User: The target is a DUF4280 domain-containing protein from Amycolatopsis, possibly just one domain of it, and the binder is a nanobody, numbered sequentially along its chain.

Target: MAFPVTGNGSVECDHHGAVSLPAVSDGRLVVAGGKAVLFAGVLTQPYAKCAAPSPPGVCVTTLPSPPDSGRAARLTVGGAPVLLDSLTATSLPSATPVKVAAGQSVLTAS

Starting nanobody: QVQLVESGGGLVQAEGSLRLSCLVSGDIPPLYVLGWYRQAPGKQREFVARILYFGTTDYADSVRGRFTISKDNSKKTLYLQMGSLQPEDTAVYYCRLDQYRTYWGQGTQVTVSS

Predicted structure:
């Protein structure tokens, strides 16, 4: 069991960049005032304001490891799995750890 | 909606090679992740390889160095080149596409005889 990530949470790279959660949230599910963040959102979004040096360059995507880490098996919005704070991932191209905060402690899911 | 159709499975002897294909059709939006998974009888489906939108590849440790994932965007086809095959690679191999939703193909059987 883990906590769904909401728009009141965060997904950050090791260089103080952050995924724009409103761009990948779905308001059909709201938990403690925050829209649920979709798992697929981290696969497709860059880290805004990432200060990573070049090379290797600013963080442009997330690599969950294992591939389904942080992907809800039993909680979807419109068929899309919700992102869970159990996500273990690195950001690319730097391959540095991603830090996740759910932004809520009311709802758990798996 | 997206459809995935695998092909190229079959019977092969140990140490042999096989190339799987997955044709991706339908309303495919941009920015997706393609991958191969496999399921042996009585086991859970397991990750084999994936290719991210920007071309970055990732492999399960058990196949790294033996399998190569690739894609041809003009043919909308995902490939898995499998070399140095062992009986433990026997499974139904599935194509998977991740973007907004996850889509699965129907699978193709690979059987490696000793």
């Amino acid at each position: 069991m883990a906590f769904p990530v909401t728009g009141n949470g965060s997904v950050e790279c090791d260089h103080h960049g952050a995924v724009s959660l409103p761009a990948v949230s779905d308001g059909r599910l709201v938990v403690a005032g925050g829209k649920a963040v979709l798992f697929a959102g981290v696969l497709t979004q860059p880290y805004a304001k990432c200060a990573a040096p070049s090379p290797p360059g600013v963080c442009v995507t997330t690599l969950p490891s294992p591939p389904d880490s942080g992907r809800a098996a039993r909680l979807t919005v419109g068929g899309a799995p919700v992102l869970l704070d159990s996500l273990t991932a690195t950001s690319l191209p730097s391959a540095t750890p991603v830090k996740v905060a759910a932004g809520q402690s009311v709802l758990t899911a798996s | 909606q997206v459809q995935l159709v695998e092909s190229g499975g079959g019977l092969v002897q140990a140490e042999g090679s096989l190339r799987l294909s997955c044709l991706v059709s339908g309303d495919i939006p941009p920015l997706y992740v393609l991958g191969w998974y496999r399921q042996a009888p009585g086991k859970q489906r397991e990750f084999v390889a994936r290719i991210l939108y920007f071309g970055t590849t990732d492999y399960a440790d058990s196949v790294r160095g033996r399998f190569t994932i690739s894609k041809d965007n003009s043919k909308k086809t995902l490939y898995l080149q499998m070399g140095s095959l062992q009986p433990e690679d026997t499974a139904v191999y599935y194509c998977r596409l991740d973007q907004y939703r996850t889509y699965w193909g129907q699978g193709t059987q690979v059987t490696v005889s000793s």

How does this design sit on the target?

Reply: The prediction finds no reliable placement, so its contacts are unknown. Every structure and outcome here comes from computation, not from a lab measurement.

User: What does T102N do in the binder's CDR3?

Reply: T102 has no known partner. Asparagine is predicted to be harmful, and the binder stays unplaced, so contacts cannot say why.

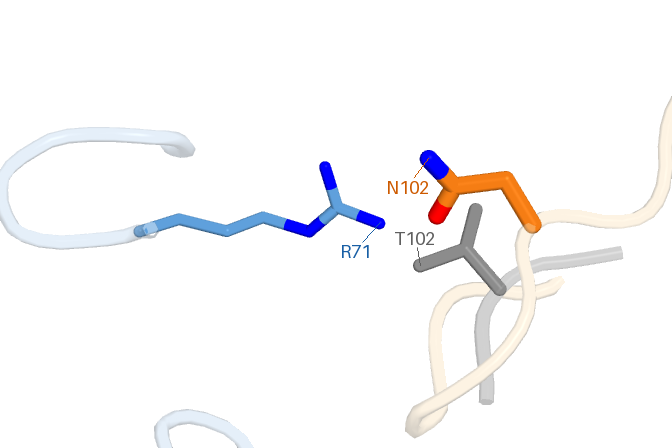
T102N beside target R71, with the old side chain gray, the new one orange and target residues blue. These views use one predicted model apiece and draw its polar contacts as dashes; the text goes by what most predictions agree on, which may be fewer bonds.

User: What about L52E in CDR2?

Reply: The contacts of L52 are also unknown. Adding a negative charge is predicted to be harmless, though with the pose unresolved this says little about the position.

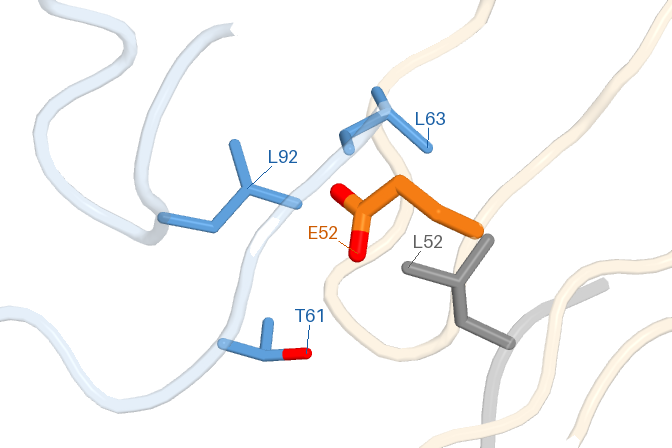
L52E with target T61, L63 and L92.

User: And T56S in CDR2 with R101G in CDR3?

Reply: Neither original residue has an established contact. Predicted affinity holds about steady with the smaller side chains, and no clear pose emerges.

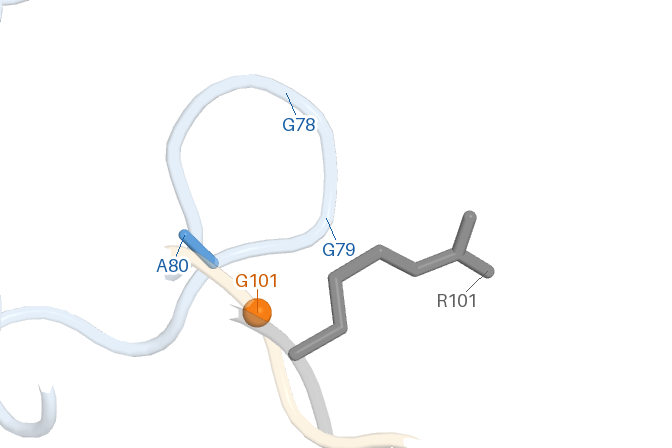
R101G with target G78, G79 and A80.

User: How about D58E in CDR2 with Y100F in CDR3?

Reply: These lengthen an acid and remove a hydroxyl, at positions without known partners. The modelled interaction gets weaker. Placement remains uncertain, and either mutation could be responsible.

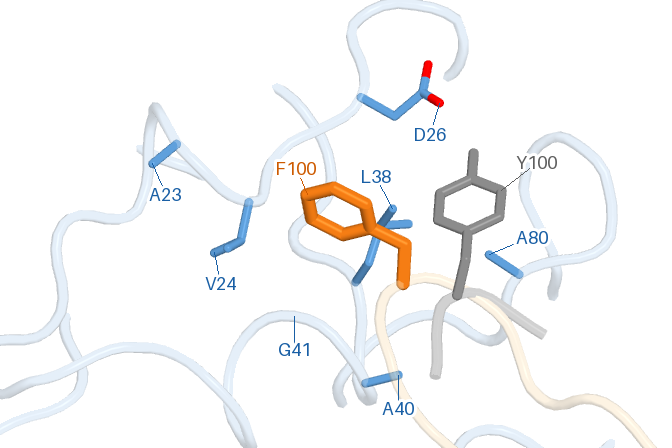
Y100F with target D26, L38, A40 and A80.

User: What if CDR3 takes D98G and T102D?

Reply: This moves a negative charge along a loop whose contacts are unknown. The design comes out behind in the prediction, with no dependable pose to explain it.

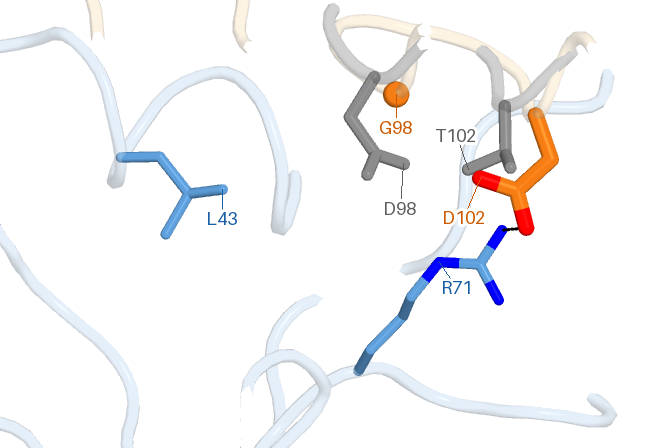
D98G and T102D with target L43 and R71.

User: And V33I in CDR1 with T102I?

Reply: Neither V33 nor T102 has a defined partner. The pair is predicted to be harmless. Contacts do appear, with I33 against target L43 and I102 against target F39 and A40. These suit nonpolar side chains but bring no clear gain, so the mutations are not kept.

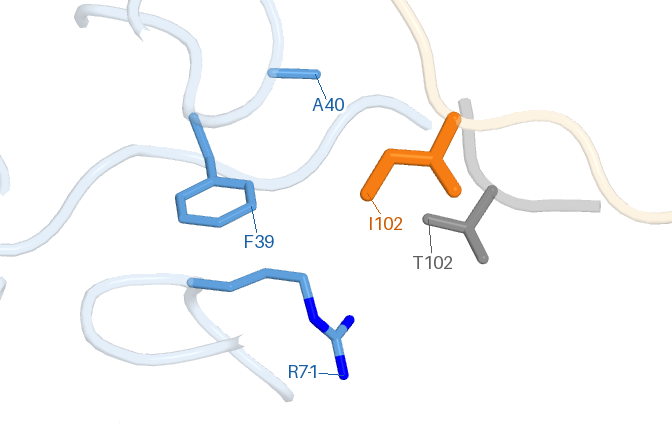
T102I with target F39, A40 and R71.

User: What do Y100E and R101A do?

Reply: They make CDR3 more negative, replacing two residues with no known contacts. Predicted affinity falls. The binder is unplaced, leaving the cause open.

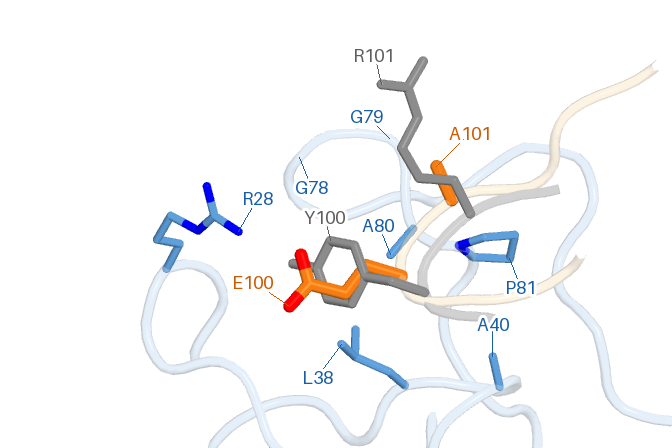
Y100E and R101A with target R28, L38, G79 and A80.

User: How does F54L in CDR2 fare with R101N?

Reply: Where F54 and R101 touch is unknown. The modelled interaction is essentially unchanged. L54 grazes target V60 and N101 rests on target A80, apparently too little to matter.

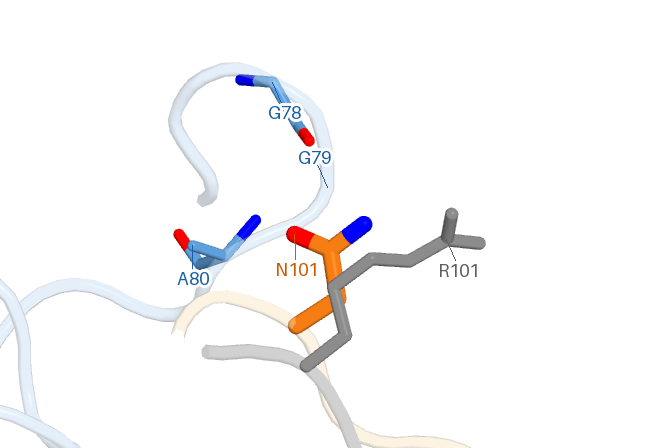
R101N with target G78, G79 and A80.

User: What about R50K in CDR2?

Reply: Lysine keeps the charge of R50, which has no established partner. The mutation is predicted to be harmful, and the uncertain pose offers no explanation.

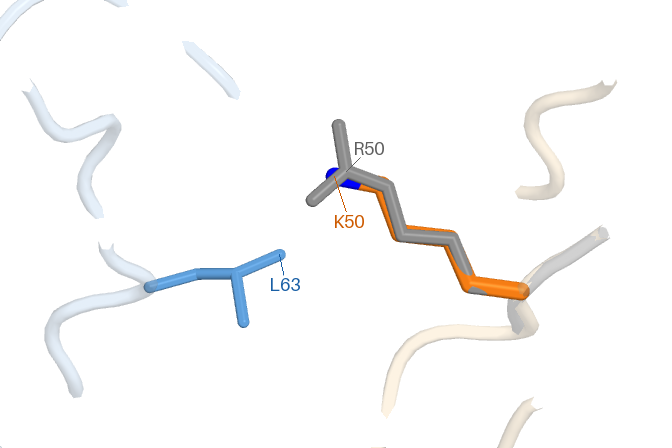
R50K near target L63, with the two designs superimposed.

User: And R101S with T102S?

Reply: Both side chains shrink, neither having a known contact. This design comes out behind and remains unplaced in the prediction. The starting sequence is still the running best.

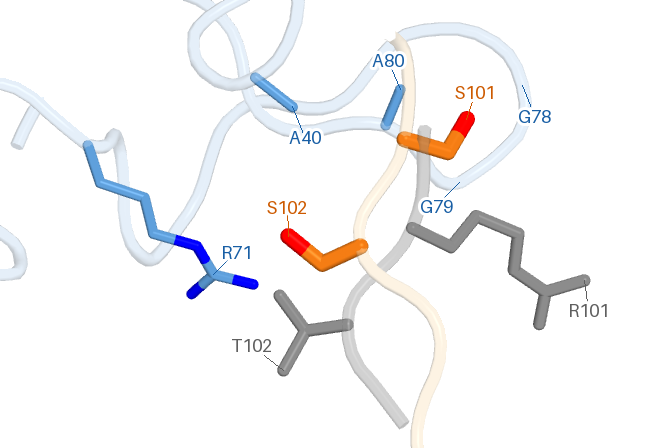
R101S and T102S with target R71, G79 and A80.

User: What happens with F54R and Y100P?

Reply: Two aromatic residues without defined partners are replaced. Predicted affinity rises, and this becomes the running best. R54 lies against target V60, while P100 nestles against target L38 and A80. Proline may stiffen CDR3 while covering that nonpolar patch, although the two mutations' contributions cannot be separated.

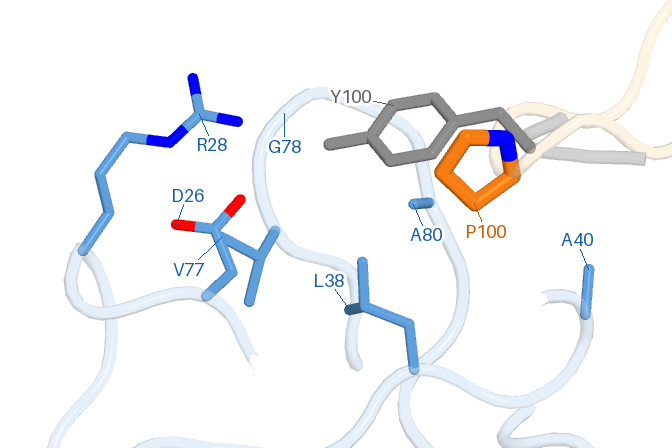
Y100P with target L38, A40 and A80.

User: On that design, what does R50W do?

Reply: Here R50 hydrogen-bonds to the backbone of target P64 and P67 and leans on P67. With tryptophan, the modelled interaction gets much stronger, making this the running best.

W50 gives up those bonds but spreads across target L43, P64, P67 and D68. Its broad ring probably covers this largely nonpolar surface better than a flexible arginine or lysine can. Elsewhere, the binder's framework Y37 gains a hydrogen bond to target D68, its R96 settles against target R71, and its T102 pairs backbone to backbone with target G79. One mutation seems to seat the surrounding interface too.

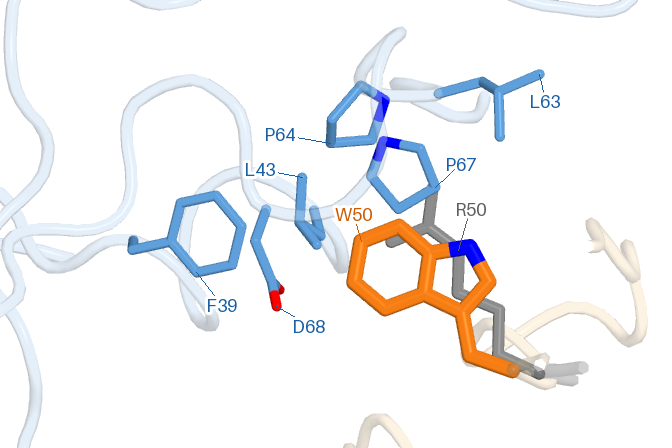
R50W with target F39, L43, P64, P67 and D68.

User: What about adding Y32K in CDR1 and R101K?

Reply: Y32 only brushes target T44, and R101 lies against target G79. The pair comes out far ahead in the prediction and becomes the running best. K32 makes fuller contact with T44, in a target helix, while K101 keeps the G79 contact. Lysine's flexible stem may fit T44 better than a rigid ring, but so modest a change does not explain the size of the gain, and neither mutation is tested alone.

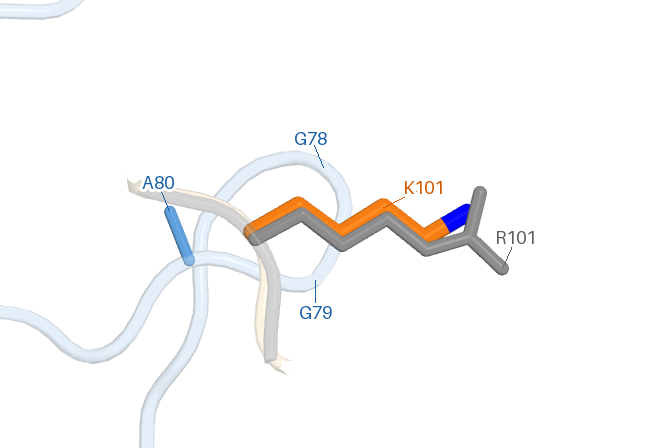
R101K with target G78, G79 and A80.

User: How do R54Y and P100Y fare?

Reply: R54 touches target V60 and hydrogen-bonds to its backbone, while P100 sits on target L38 and A80. Predicted affinity falls sharply, and the binder loses its defined placement. Both positions are aromatic again, as at the start, which suggests that the arginine, the proline or both help hold the pose.

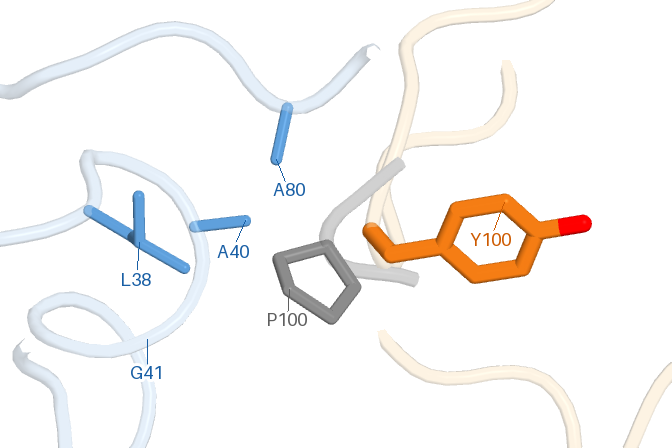
P100Y with target L38, A40, G41 and A80.

User: And L52G with T102Q?

Reply: In the running best, L52 rests on target L63, and T102 hydrogen-bonds to target R71 besides its backbone pairing with G79. The pair is predicted to be very harmful, and no reliable pose remains. Glycine removes a hydrophobic contact and may loosen CDR2, while glutamine may be too long to take over threonine's bond. Either could account for the loss.

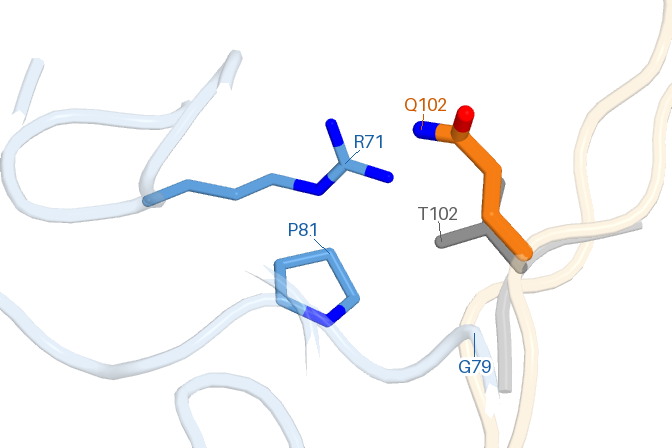
T102Q with target R71, G79 and P81, with the two designs superimposed.

User: What do D58E and K101L do?

Reply: D58 lightly touches target L63, P64 and P67, and K101 contacts target G79. The modelled interaction gets much weaker. E58 finds no consistent partner, L101 still meets G79, and the binder's W50 loses contact with target F39 and D68. The longer acid or the lost positive charge may shift the binder enough to disturb the tryptophan. D58E also appears in an earlier unfavorable pair, but never alone.

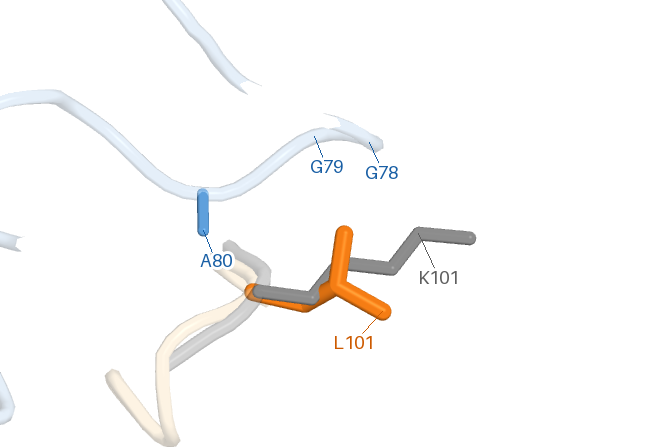
K101L with target G78, G79 and A80.

User: What about D98E with P100Y?

Reply: D98 forms a salt bridge with target R71, and P100 covers target L38 and A80. This design comes out far behind in the prediction.

Locally it looks richer. E98 keeps the salt bridge and reaches target F39 and L43, while Y100 keeps proline's partners and hydrogen-bonds to target D26 and R28. However, the binder's Y37 loses its bond to target D68, and W50 lets go of F39 and D68. The larger side chains probably push the binder out of position, costing more than their new contacts supply.

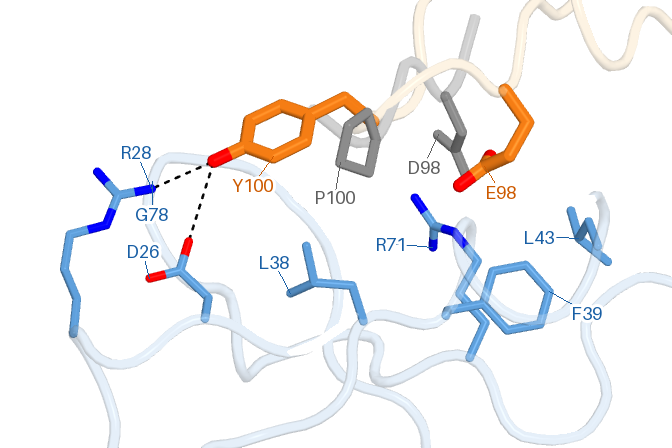
D98E and P100Y with target D26, R28, L38, F39, L43 and R71.

User: Which design is best overall?

Reply: The one carrying Y32K, R50W, F54R, Y100P and R101K. It comes out far ahead of the start in the prediction, with a confidently modelled interface.

Final nanobody: QVQLVESGGGLVQAEGSLRLSCLVSGDIPPLKVLGWYRQAPGKQREFVAWILYRGTTDYADSVRGRFTISKDNSKKTLYLQMGSLQPEDTAVYYCRLDQPKTYWGQGTQVTVSS

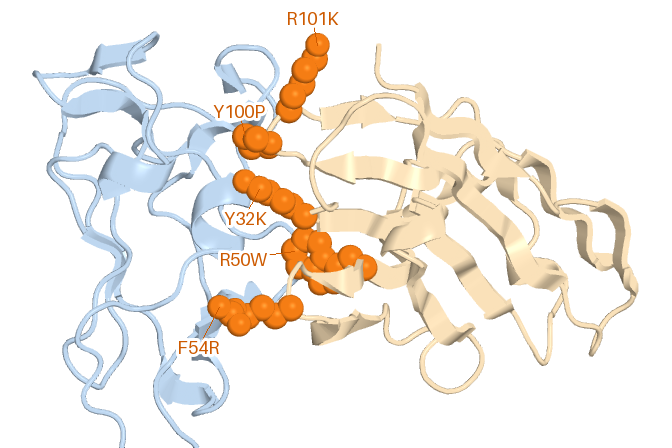
The whole final complex, with the target pale blue, the binder pale orange and side chains that differ from the start as orange spheres.

User: What does this target want from a binder?

Reply: The predictions most clearly favor a broad aromatic side chain at binder position 50, where tryptophan spans target F39, L43, P64, P67 and D68. Around it, the binder's F47 meets target P67, L52 meets L63, and T56 meets L92.

Polar partners serve the target's charged residues. Target D68 takes a hydrogen bond from binder Y37 and a salt bridge from R96. Target R71 takes a salt bridge from binder D98 and a hydrogen bond from T102, although R96 brings a like charge close by.

With evidence only from paired mutations, the predictions also favor proline at 100 against target L38 and A80, arginine at 54 for the V60 backbone, and lysines at 32 and 101 against T44 and G79.

They disfavor lysine at 50 and asparagine at 102 in the starting design. In the seated binder, they disfavor combinations that restore tyrosine at 100, lengthen the acids at 58 or 98, or strip L52 while enlarging T102. Above all, avoid gaining peripheral contacts at the expense of those around W50 and target D68.